The target is a DUF7718 domain-containing protein from unclassified Spirochaetota.

Target sequence: MSKRKGLIVPERDFIIFINEMTRLFVYFNYNKTELLNFVVKLEIYFMNKWTEIERYDCYHSVVHKDILNKKGEKIRTVSYPLVDQKSGVNFAINDFRENHEIYIWRFLNEKQ

Starting antibody Fv, with VH and VL each numbered sequentially: VH: EVQLVQSGAEVKKPGASVKVSCKASGYNFNEYFIYWVRQAPGQGLEWIGEIFPLLNFTNFNEKFKSRATLTVDTSTSTAYLELSSLRSEDTAVYYCARENPESYWGQGTLVTVSS VL: DIQMTQSPSSLSASVGDRVTITCKASQNIKKKLAWFQQKPGKAPKGLIYSADKLQSGVPSRFSGSGSGTDFTLTISSLQPEDFATYYCQQSYSAPMTFGQGTKVEIK

Backbone model:
């Protein structure tokens, strides 16, 4: 839980394993009844470390997904302006649960 | 001041469903995860799953995912666990708890499954 | 699933003793570990969160330490009301598993 003098901003994170080599990192940052930000990362165990390949967040009040290359650089951003922010975490988790094999294949075949 | 008050004991037959309630007070219900844990007689603690009322987000132990449903009613600050297709091994005390970071627990609900 | 293994499974101690209980995780869980006390017929009670932070209202004789895979709960001077079963729980990864418990009994 993150805390600063005069401001308490609740947060929570945890891991959901899809399988031994594939997991989701889930993070919430919220204030009272308002979600401030969330992050959902798709990670794979690659070259002896957990490697982020795609991530959702709702920075600037729009749900979007960043797609990364093997260097950890953002190569593409997909915006989902019609996805409600409160629904965004469930949307992100469902996307990664259903489509992680496609995203892993894409990552492994990306040049650079 | 944080209180979680659970519904009363239940006796069920195999194949039935049970719905346990957990009424919260003394804090802002939407700001905290509610999780559910069970304890079979003489046994340890087993995590079932959790719900975040703000987002209606749920996260389950895969063992229970096909049979367990977690819901909330924010107007009454009440969380619910429904467990279907009950078996005798589901006999346990079921607890709700609020956490993050400090934990507060309900008094427990005994569910007995017998033919 | 992350396995949480407690040691010992049980111990006998006298009032005033220093008691140490350990909890080992099957993989690195950082500091995402909590300790609970449970007395017969009662709900668990939170003692320690985030490995080493004392929950409000818990006596200062309880302390926690550790990070990664190895964690310790210490009771510096055992009191009559401390005879109970103690559990650790990780919150790093679902399912948020508990240790098997450590029963602290009167000698």
């Amino acid at each position: 839980m993150s805390k600063r003098k005069g401001l308490i901003v609740p947060e929570r994170d945890f891991i959901i394993f899809i399988n031994e080599m594939t997991r989701l990192f889930v993070y919430f940052n919220y204030n009272k009844t308002e979600l401030l930000n969330f992050v959902v990362k798709l990670e794979i165990y690659f070259m002896n470390k957990w490697t982020e390949i795609e991530r959702y967040d709702c920075y600037h009040s729009v749900v979007h997904k960043d797609i990364l290359n093997k260097k950890g650089e953002k190569i593409r951003t997909v915006s989902y302006p019609l996805v409600d922010q409160k629904s965004g975490v469930n949307f992100a988790i469902n996307d990664f649960r259903e489509n992680h094999e496609i995203y892993i294949w894409r990552f492994l075949n990306e040049k650079q | 001041e944080v209180q979680l008050v659970q519904s009363g004991a239940e006796v069920k037959k195999p194949g039935a469903s049970v719905k346990v309630s957990c009424k919260a007070s003394g804090y802002n219900f939407n700001e905290y995860f509610i999780y559910w844990v069970r304890q079979a007689p003489g046994q340890g603690l087993e995590w079932i799953g959790e719900i975040f009322p703000l987002l209606n987000f749920t996260n389950f132990n895969e063992k229970f995912k096909s049979r367990a449903t977690l819901t909330v009613d924010t107007s009454t600050s009440t969380a619910y666990l429904e467990l279907s297709s009950l078996r005798s091994e589901d006999t346990a005390v079921y607890y709700c708890a609020r956490e993050n970071p400090e934990s507060y627990w309900g008094q427990g609900t005994l569910v007995t499954v017998s033919s | 699933d992350i396995q949480m293994t407690q040691s010992p499974s049980s111990l006998s101690a006298s009032v005033g003793d220093r008691v140490t209980i350990t909890c080992k995780a099957s993989q690195n869980i950082k500091k995402k570990l909590a300790w609970f006390q449970q007395k017969p017929g009662k709900a668990p009670k939170g003692l320690i969160y985030s490995a080493d932070k004392l929950q409000s209202g818990v006596p200062s004789r309880f302390s926690g330490s550790g990070s990664g895979t190895d964690f310790t709960l210490t009771i510096s001077s055992l009191q009559p009301e401390d005879f109970a079963t103690y559990y650790c729980q990780q919150s790093y990864s679902a399912p948020m598993t508990f240790g098997q418990g450590t029963k602290v009994e009167i000698k």

All structures and binding outcomes here are computer predictions, not measurements.

## Mutant 1: VH position 50

Is the predicted effect of VH E50->D on affinity positive, negative, or null?

Negative, so the starting design remains the current lead. In CDR-H2, both glutamate and the shorter aspartate form a salt bridge with target R12, which VH E99 now also reaches. However, VH F57 loses target F28 and VH P101 loses target M1. The cost may lie in this lost packing, since the charge pairing survives.

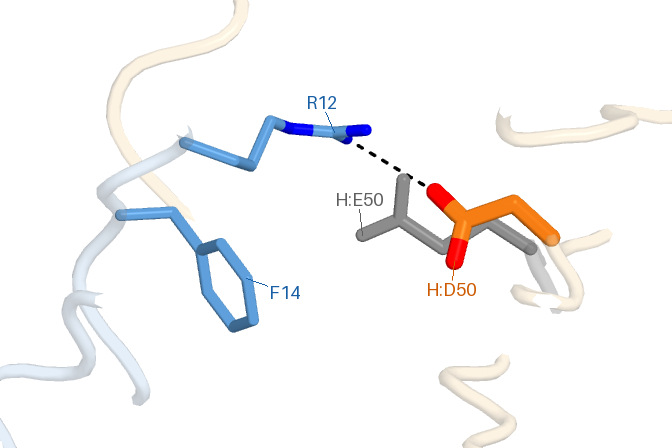
VH E50->D beside target R12 and F14, with the old side chain gray, the new one orange and target residues blue. These views use one predicted model apiece and draw its polar contacts as dashes; the description keeps to bonds found in a majority of the models.

## Mutant 2: VL position 53

Can I order VL K53->T without worrying about losing binding?

Yes, predicted binding holds steady. Neither lysine nor threonine makes lasting contact with the target from this CDR-L2 position, which probably explains the tolerance. VH N59 settles against target F14 without evident benefit, and the substitution is not kept.

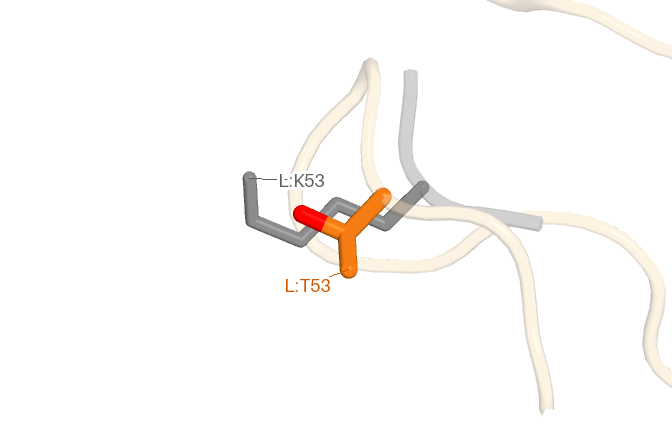
VL K53->T, with no target residue near enough to show.

## Mutant 3: VH position 59

What is the call on VH N59->W: keep, cut, or indifferent?

Cut; predicted binding worsens. The CDR-H2 asparagine only grazes target F14 and I16, whereas tryptophan presses against both and against target R97. Meanwhile, VH P101 loses target M1. The large ring may crowd this spot, though the contacts alone do not explain the decline.

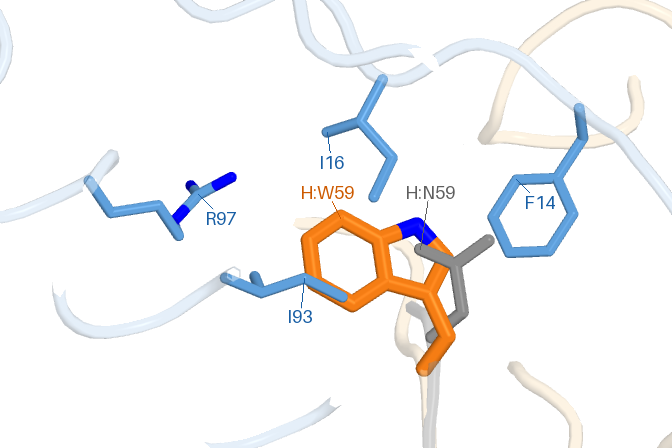
VH N59->W with target F14, I16, I93 and R97.

## Mutant 4: VL position 95

Is VL P95->S expected to be enhancing, neutral, or detrimental for affinity?

Enhancing, and this mutant becomes the current lead. Neither residue has a stable target contact, but the surrounding CDR-L3 contacts change. VL A94 takes over from VL M96 against target F14, VH N59 also packs there, and VL S93 releases target I15. Removing proline's backbone constraint may let the loop sit better along the target strand.

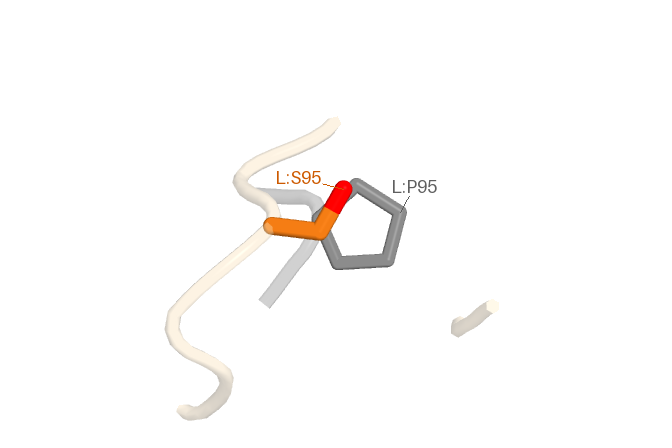
VL P95->S, with no target residue close enough to draw.

## Mutant 5: VH position 55 and VL position 92

Is predicted binding gained or reduced with VH L55->Y plus VL Y92->G?

Greatly reduced, and neither is kept. In CDR-H2, VH L55 nestles among target F28, L35 and K86. Tyrosine gives up L35, reaches target N37, F38, Q85 and V89, and hydrogen bonds to the backbone of target L36 and N37. In CDR-L3, glycine preserves the backbone hydrogen bond to target I15 but removes the ring that lay against it.

The binding pose also moves, and VH E31 loses target K32. Added bulk in VH, lost packing in VL, or both could be responsible.

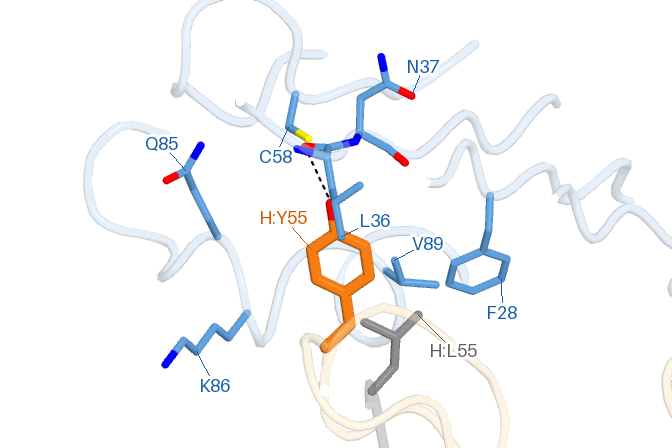
VH L55->Y with target residues including F28, L36, N37, K86 and V89.

## Mutant 6: VL position 93

Is the modelled effect of VL S93->D on affinity positive, negative, or null?

Negative, so serine stays. This CDR-L3 residue rests against target F17, and aspartate touches both F17 and I15. A carboxylate is costly to pull out of water, and these hydrophobic side chains offer no countercharge, which may outweigh the extra contact.

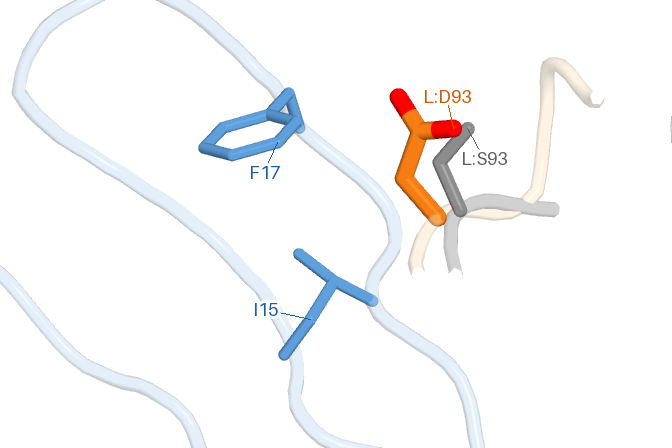
VL S93->D beside target I15 and F17.

## Mutant 7: VL position 91

Can I order VL S91->V and expect to retain binding?

No, predicted binding drops, and the current lead stands. The CDR-L3 serine brushes target D13 and F14, while valine brushes only D13. VL S93 regains target I15, but VH N59 loses target F14. With so little direct contact, the branched side chain may act by disturbing the loop.

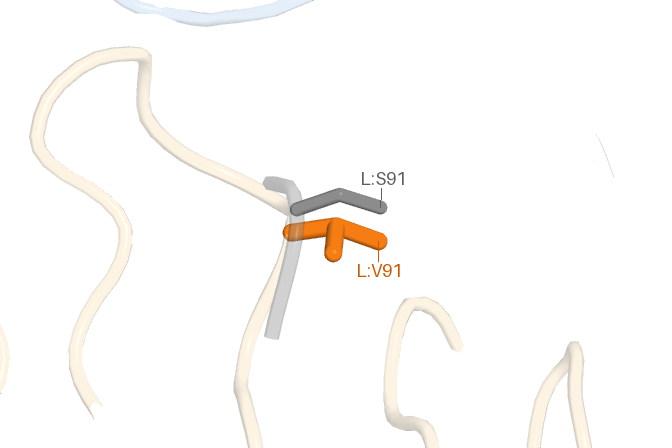
VL S91->V, with no target residue within drawing range.

## Mutant 8: VH position 52

What is the call on VH F52->V: keep, cut, or indifferent?

Indifferent; computed binding is about flat, and phenylalanine stays. Valine preserves this CDR-H2 position's packing with target F28 and Y30, so an aromatic ring appears dispensable. Nearby, VH N30 replaces VH E31 in hydrogen bonding to the backbone of target K32, and VH F33 loses target F28.

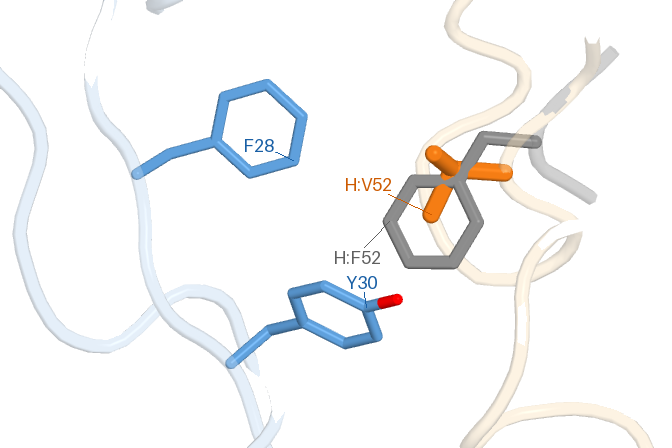
VH F52->V against target F28 and Y30.

## Mutant 9: VL position 93

Is the predicted effect of VL S93->T enhancing, neutral, or detrimental?

Neutral, so the current lead is unchanged. Threonine lies against target F17 as serine does. Both are small and uncharged, which plausibly suits this hydrophobic surface better than aspartate. Elsewhere, VH N100 gains a hydrogen bond to the backbone of target E11, while VL K32 approaches the similarly charged target R12.

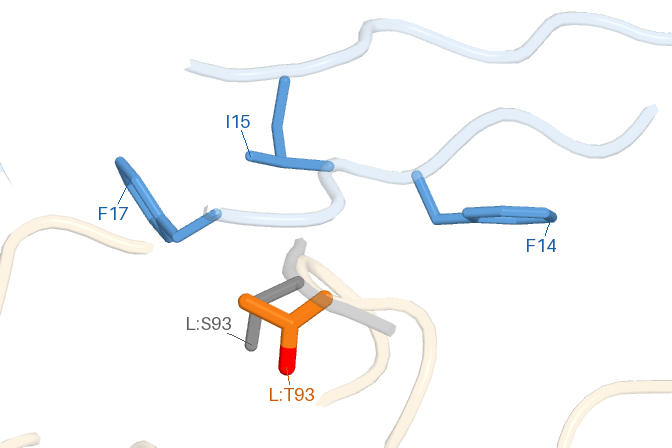
VL S93->T near target F14, I15 and F17.

## Mutant 10: VH position 57 and VL position 27

Is modelled binding gained or reduced with VH F57->L plus VL Q27->R?

Gained, and both enter the current lead. In CDR-H2, VH F57 contacts target F14, V89 and I93. Leucine trades I93 for F28, and its flexible, nonpolar side chain may fit better between the target's strands and helix. In CDR-L1, arginine lies against target F17, which glutamine only skims.

VH E31, L54 and L55 also gain packing with target Y30, K86 and V89, respectively, while VH E50 loses its salt bridge to target R12. This mutant alone cannot assign the credit to either substitution.

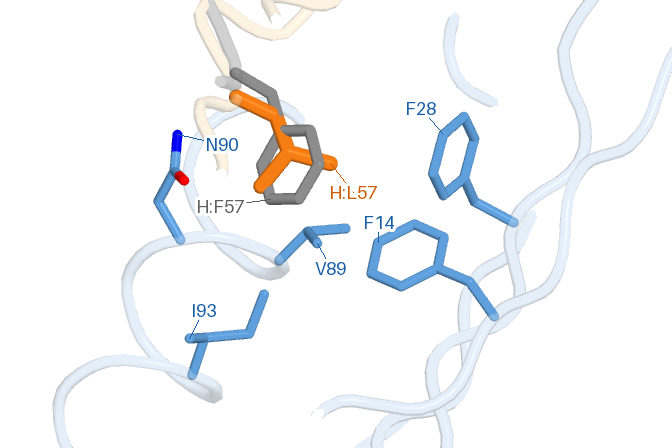
VH F57->L among target F14, F28, V89, N90 and I93.

## Mutant 11: VL position 93

Is the computed effect of VL S93->G on affinity positive, negative, or null?

Strongly negative, so serine is retained. Glycine gives up the contact with target F17 and makes no other. It may also loosen the stretch between VL Y92 and A94, whose backbones hydrogen bond to target I15. Taken with the aspartate and threonine mutants, this suggests a need for a small, uncharged side chain.

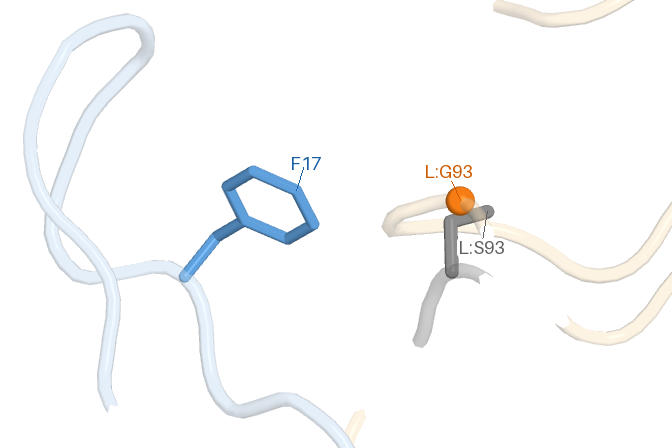
VL S93->G near target F17, with the old binder overlaid on the new pose.

## Mutant 12: VH position 99

Can I order VH E99->D without worrying about losing binding?

Yes, predicted binding improves, and this becomes the current lead. Both acids form a salt bridge from CDR-H3 to target R12, so the contacts do not reveal the cause. The shorter aspartate may hold the pair in a better geometry. The same shortening lowers predicted binding at VH position 50, so it is no general rule.

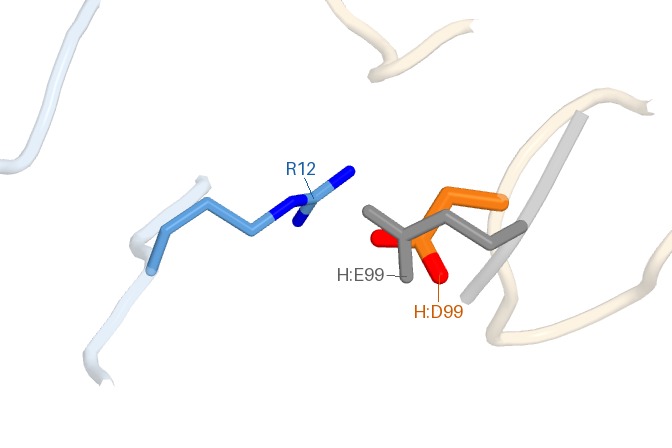
VH E99->D with target R12.

## Mutant 13: VH position 52 and VL position 95

What is the call on VH F52->L plus VL S95->T: keep, cut, or indifferent?

Cut; predicted binding weakens. Leucine at VH position 52 keeps target F28 but loses target Y30, whereas phenylalanine and valine touch both. VL position 95 stays clear of the target with either residue. VH E31 also loses its backbone hydrogen bond to target R12, and VH L57 loses target V89. The leucine is a plausible cause, but this pair does not isolate it.

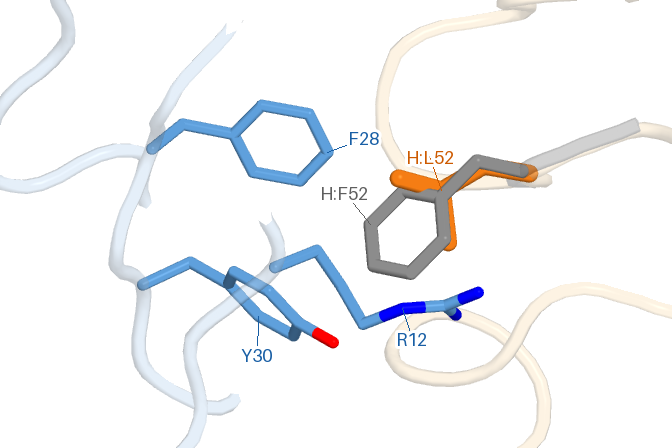
VH F52->L with target R12, F28 and Y30.

## Mutant 14: VL position 27

Is VL R27->Q predicted to be enhancing, neutral, or detrimental for affinity?

Neutral, and arginine stays in the current lead. Restoring glutamine reduces the packing on target F17 to a glancing touch at no apparent cost. This suggests that VH F57->L supplies most of the gain in mutant 10, although the comparison now includes VH D99.

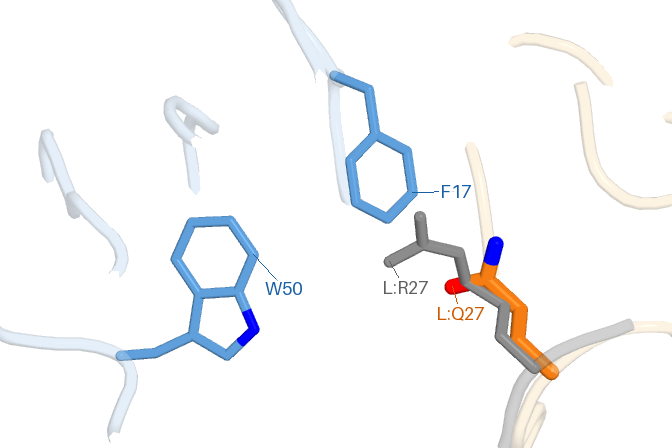
VL R27->Q with target F17 and W50.

## Mutant 15: VH position 57

Is predicted binding gained or reduced with VH L57->Y?

Reduced, so leucine stays. Tyrosine keeps target F14 but swaps F28 and V89 for I93. VH F33 also loses target F28, while VH N59 gains a hydrogen bond to target R97. Together with the phenylalanine result, this suggests that the hydrophobic patch accommodates leucine more readily than a rigid ring.

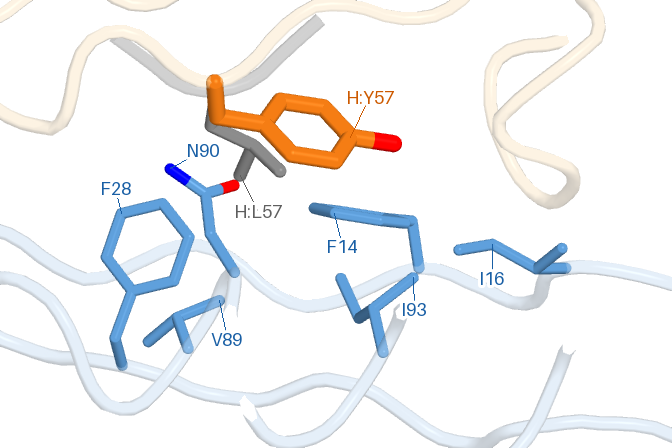
VH L57->Y among target F14, I16, F28, V89, N90 and I93.

## Mutant 16: VH positions 31 and 56

Is the predicted effect of VH E31->L plus VH N56->Q positive, negative, or null?

Strongly negative, and neither is carried forward. In CDR-H1, leucine keeps the packing with target Y30 and K32 and the backbone hydrogen bond to Y30. It cannot reproduce glutamate's side-chain bond to the backbone of target K32, and the backbone bond to target R12 also disappears.

In CDR-H2, VH N56 hydrogen bonds through its backbone to target N90, which glutamine hardly reaches. VH L54 also loses target Y30, T33 and K86. Lost polar anchoring may unsettle both loops, but the two substitutions' shares cannot be separated.

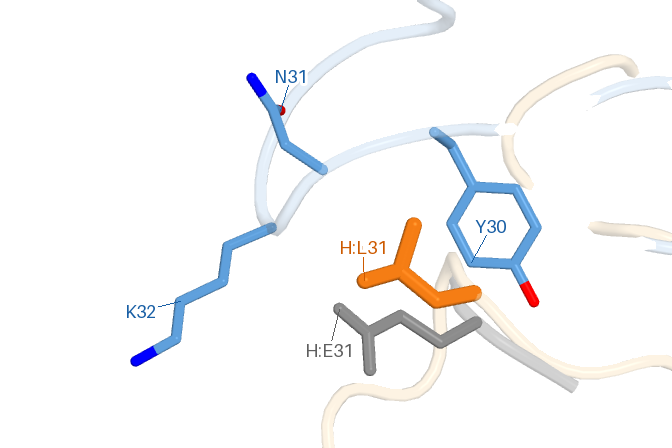
VH E31->L beside target Y30, N31 and K32.

## Mutant 17: VH position 52

Can I order VH F52->L alone and expect to retain binding?

No, predicted binding falls, so phenylalanine stays. Leucine again holds target F28 and loses Y30. VH E31 loses its packing on target Y30 and its backbone hydrogen bond to target R12, although VH E50 regains the R12 salt bridge. This substitution could therefore account for the decline in mutant 13. Since the smaller valine is tolerated in an earlier lead, contact with Y30 seems to matter more than size.

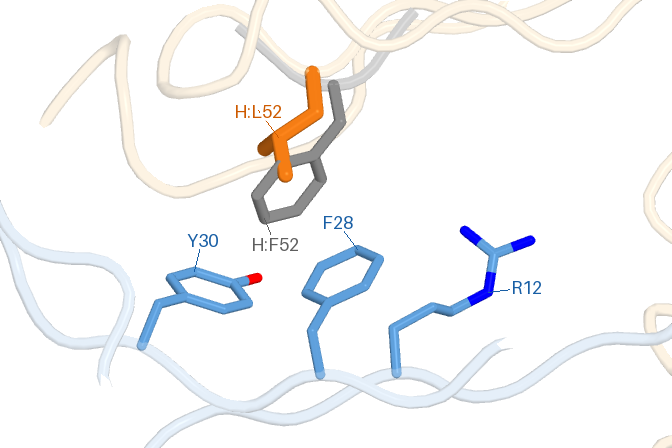
VH F52->L alone, with target R12, F28 and Y30.

## What the predictions favor

The best design is mutant 12, carrying VH F57->L, VH E99->D, VL Q27->R and VL P95->S. Its interface is modelled with confidence, and its predicted binding is far better than that of the starting design.

Final sequence: VH: EVQLVQSGAEVKKPGASVKVSCKASGYNFNEYFIYWVRQAPGQGLEWIGEIFPLLNLTNFNEKFKSRATLTVDTSTSTAYLELSSLRSEDTAVYYCARDNPESYWGQGTLVTVSS VL: DIQMTQSPSSLSASVGDRVTITCKASRNIKKKLAWFQQKPGKAPKGLIYSADKLQSGVPSRFSGSGSGTDFTLTISSLQPEDFATYYCQQSYSASMTFGQGTKVEIK

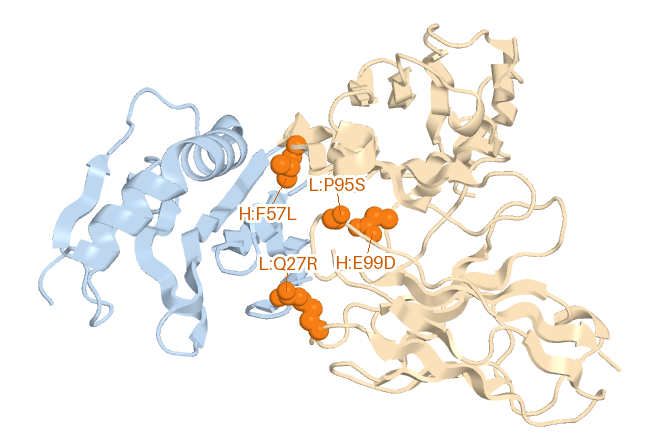
The whole final complex, with the target pale blue, the binder pale orange and side chains that differ from the start as orange spheres.

The predictions favor well-fitted hydrophobic side chains in CDR-H2. Leucine at VH position 57 spans target F14, F28 and V89, with VH L54 and L55 packing against target K86 nearby. VH position 52 appears to need contact with both target F28 and Y30, which phenylalanine or valine provides.

Around this core, the models favor aspartate at VH position 99 opposite target R12, and retain hydrogen bonds from VH E31 and N56 and the salt bridge from VL K32 to target D13. CDR-L3 follows the target strand, with VL Y92 and A94 bonding to the backbone of target I15. It does best with serine or threonine at VL position 93, against target F17, and with serine replacing proline at VL position 95. VL positions 27 and 53 tolerate the alternatives tried.

The predictions argue against aspartate at VH position 50, leucine at VH 52, tyrosine at VH 57, tryptophan at VH 59, valine at VL 91, and aspartate or glycine at VL 93. They also strongly disfavor VH L55->Y with VL Y92->G, and VH E31->L with VH N56->Q, each tested only as a pair. On this target, extra contacts alone do not ensure better predicted binding.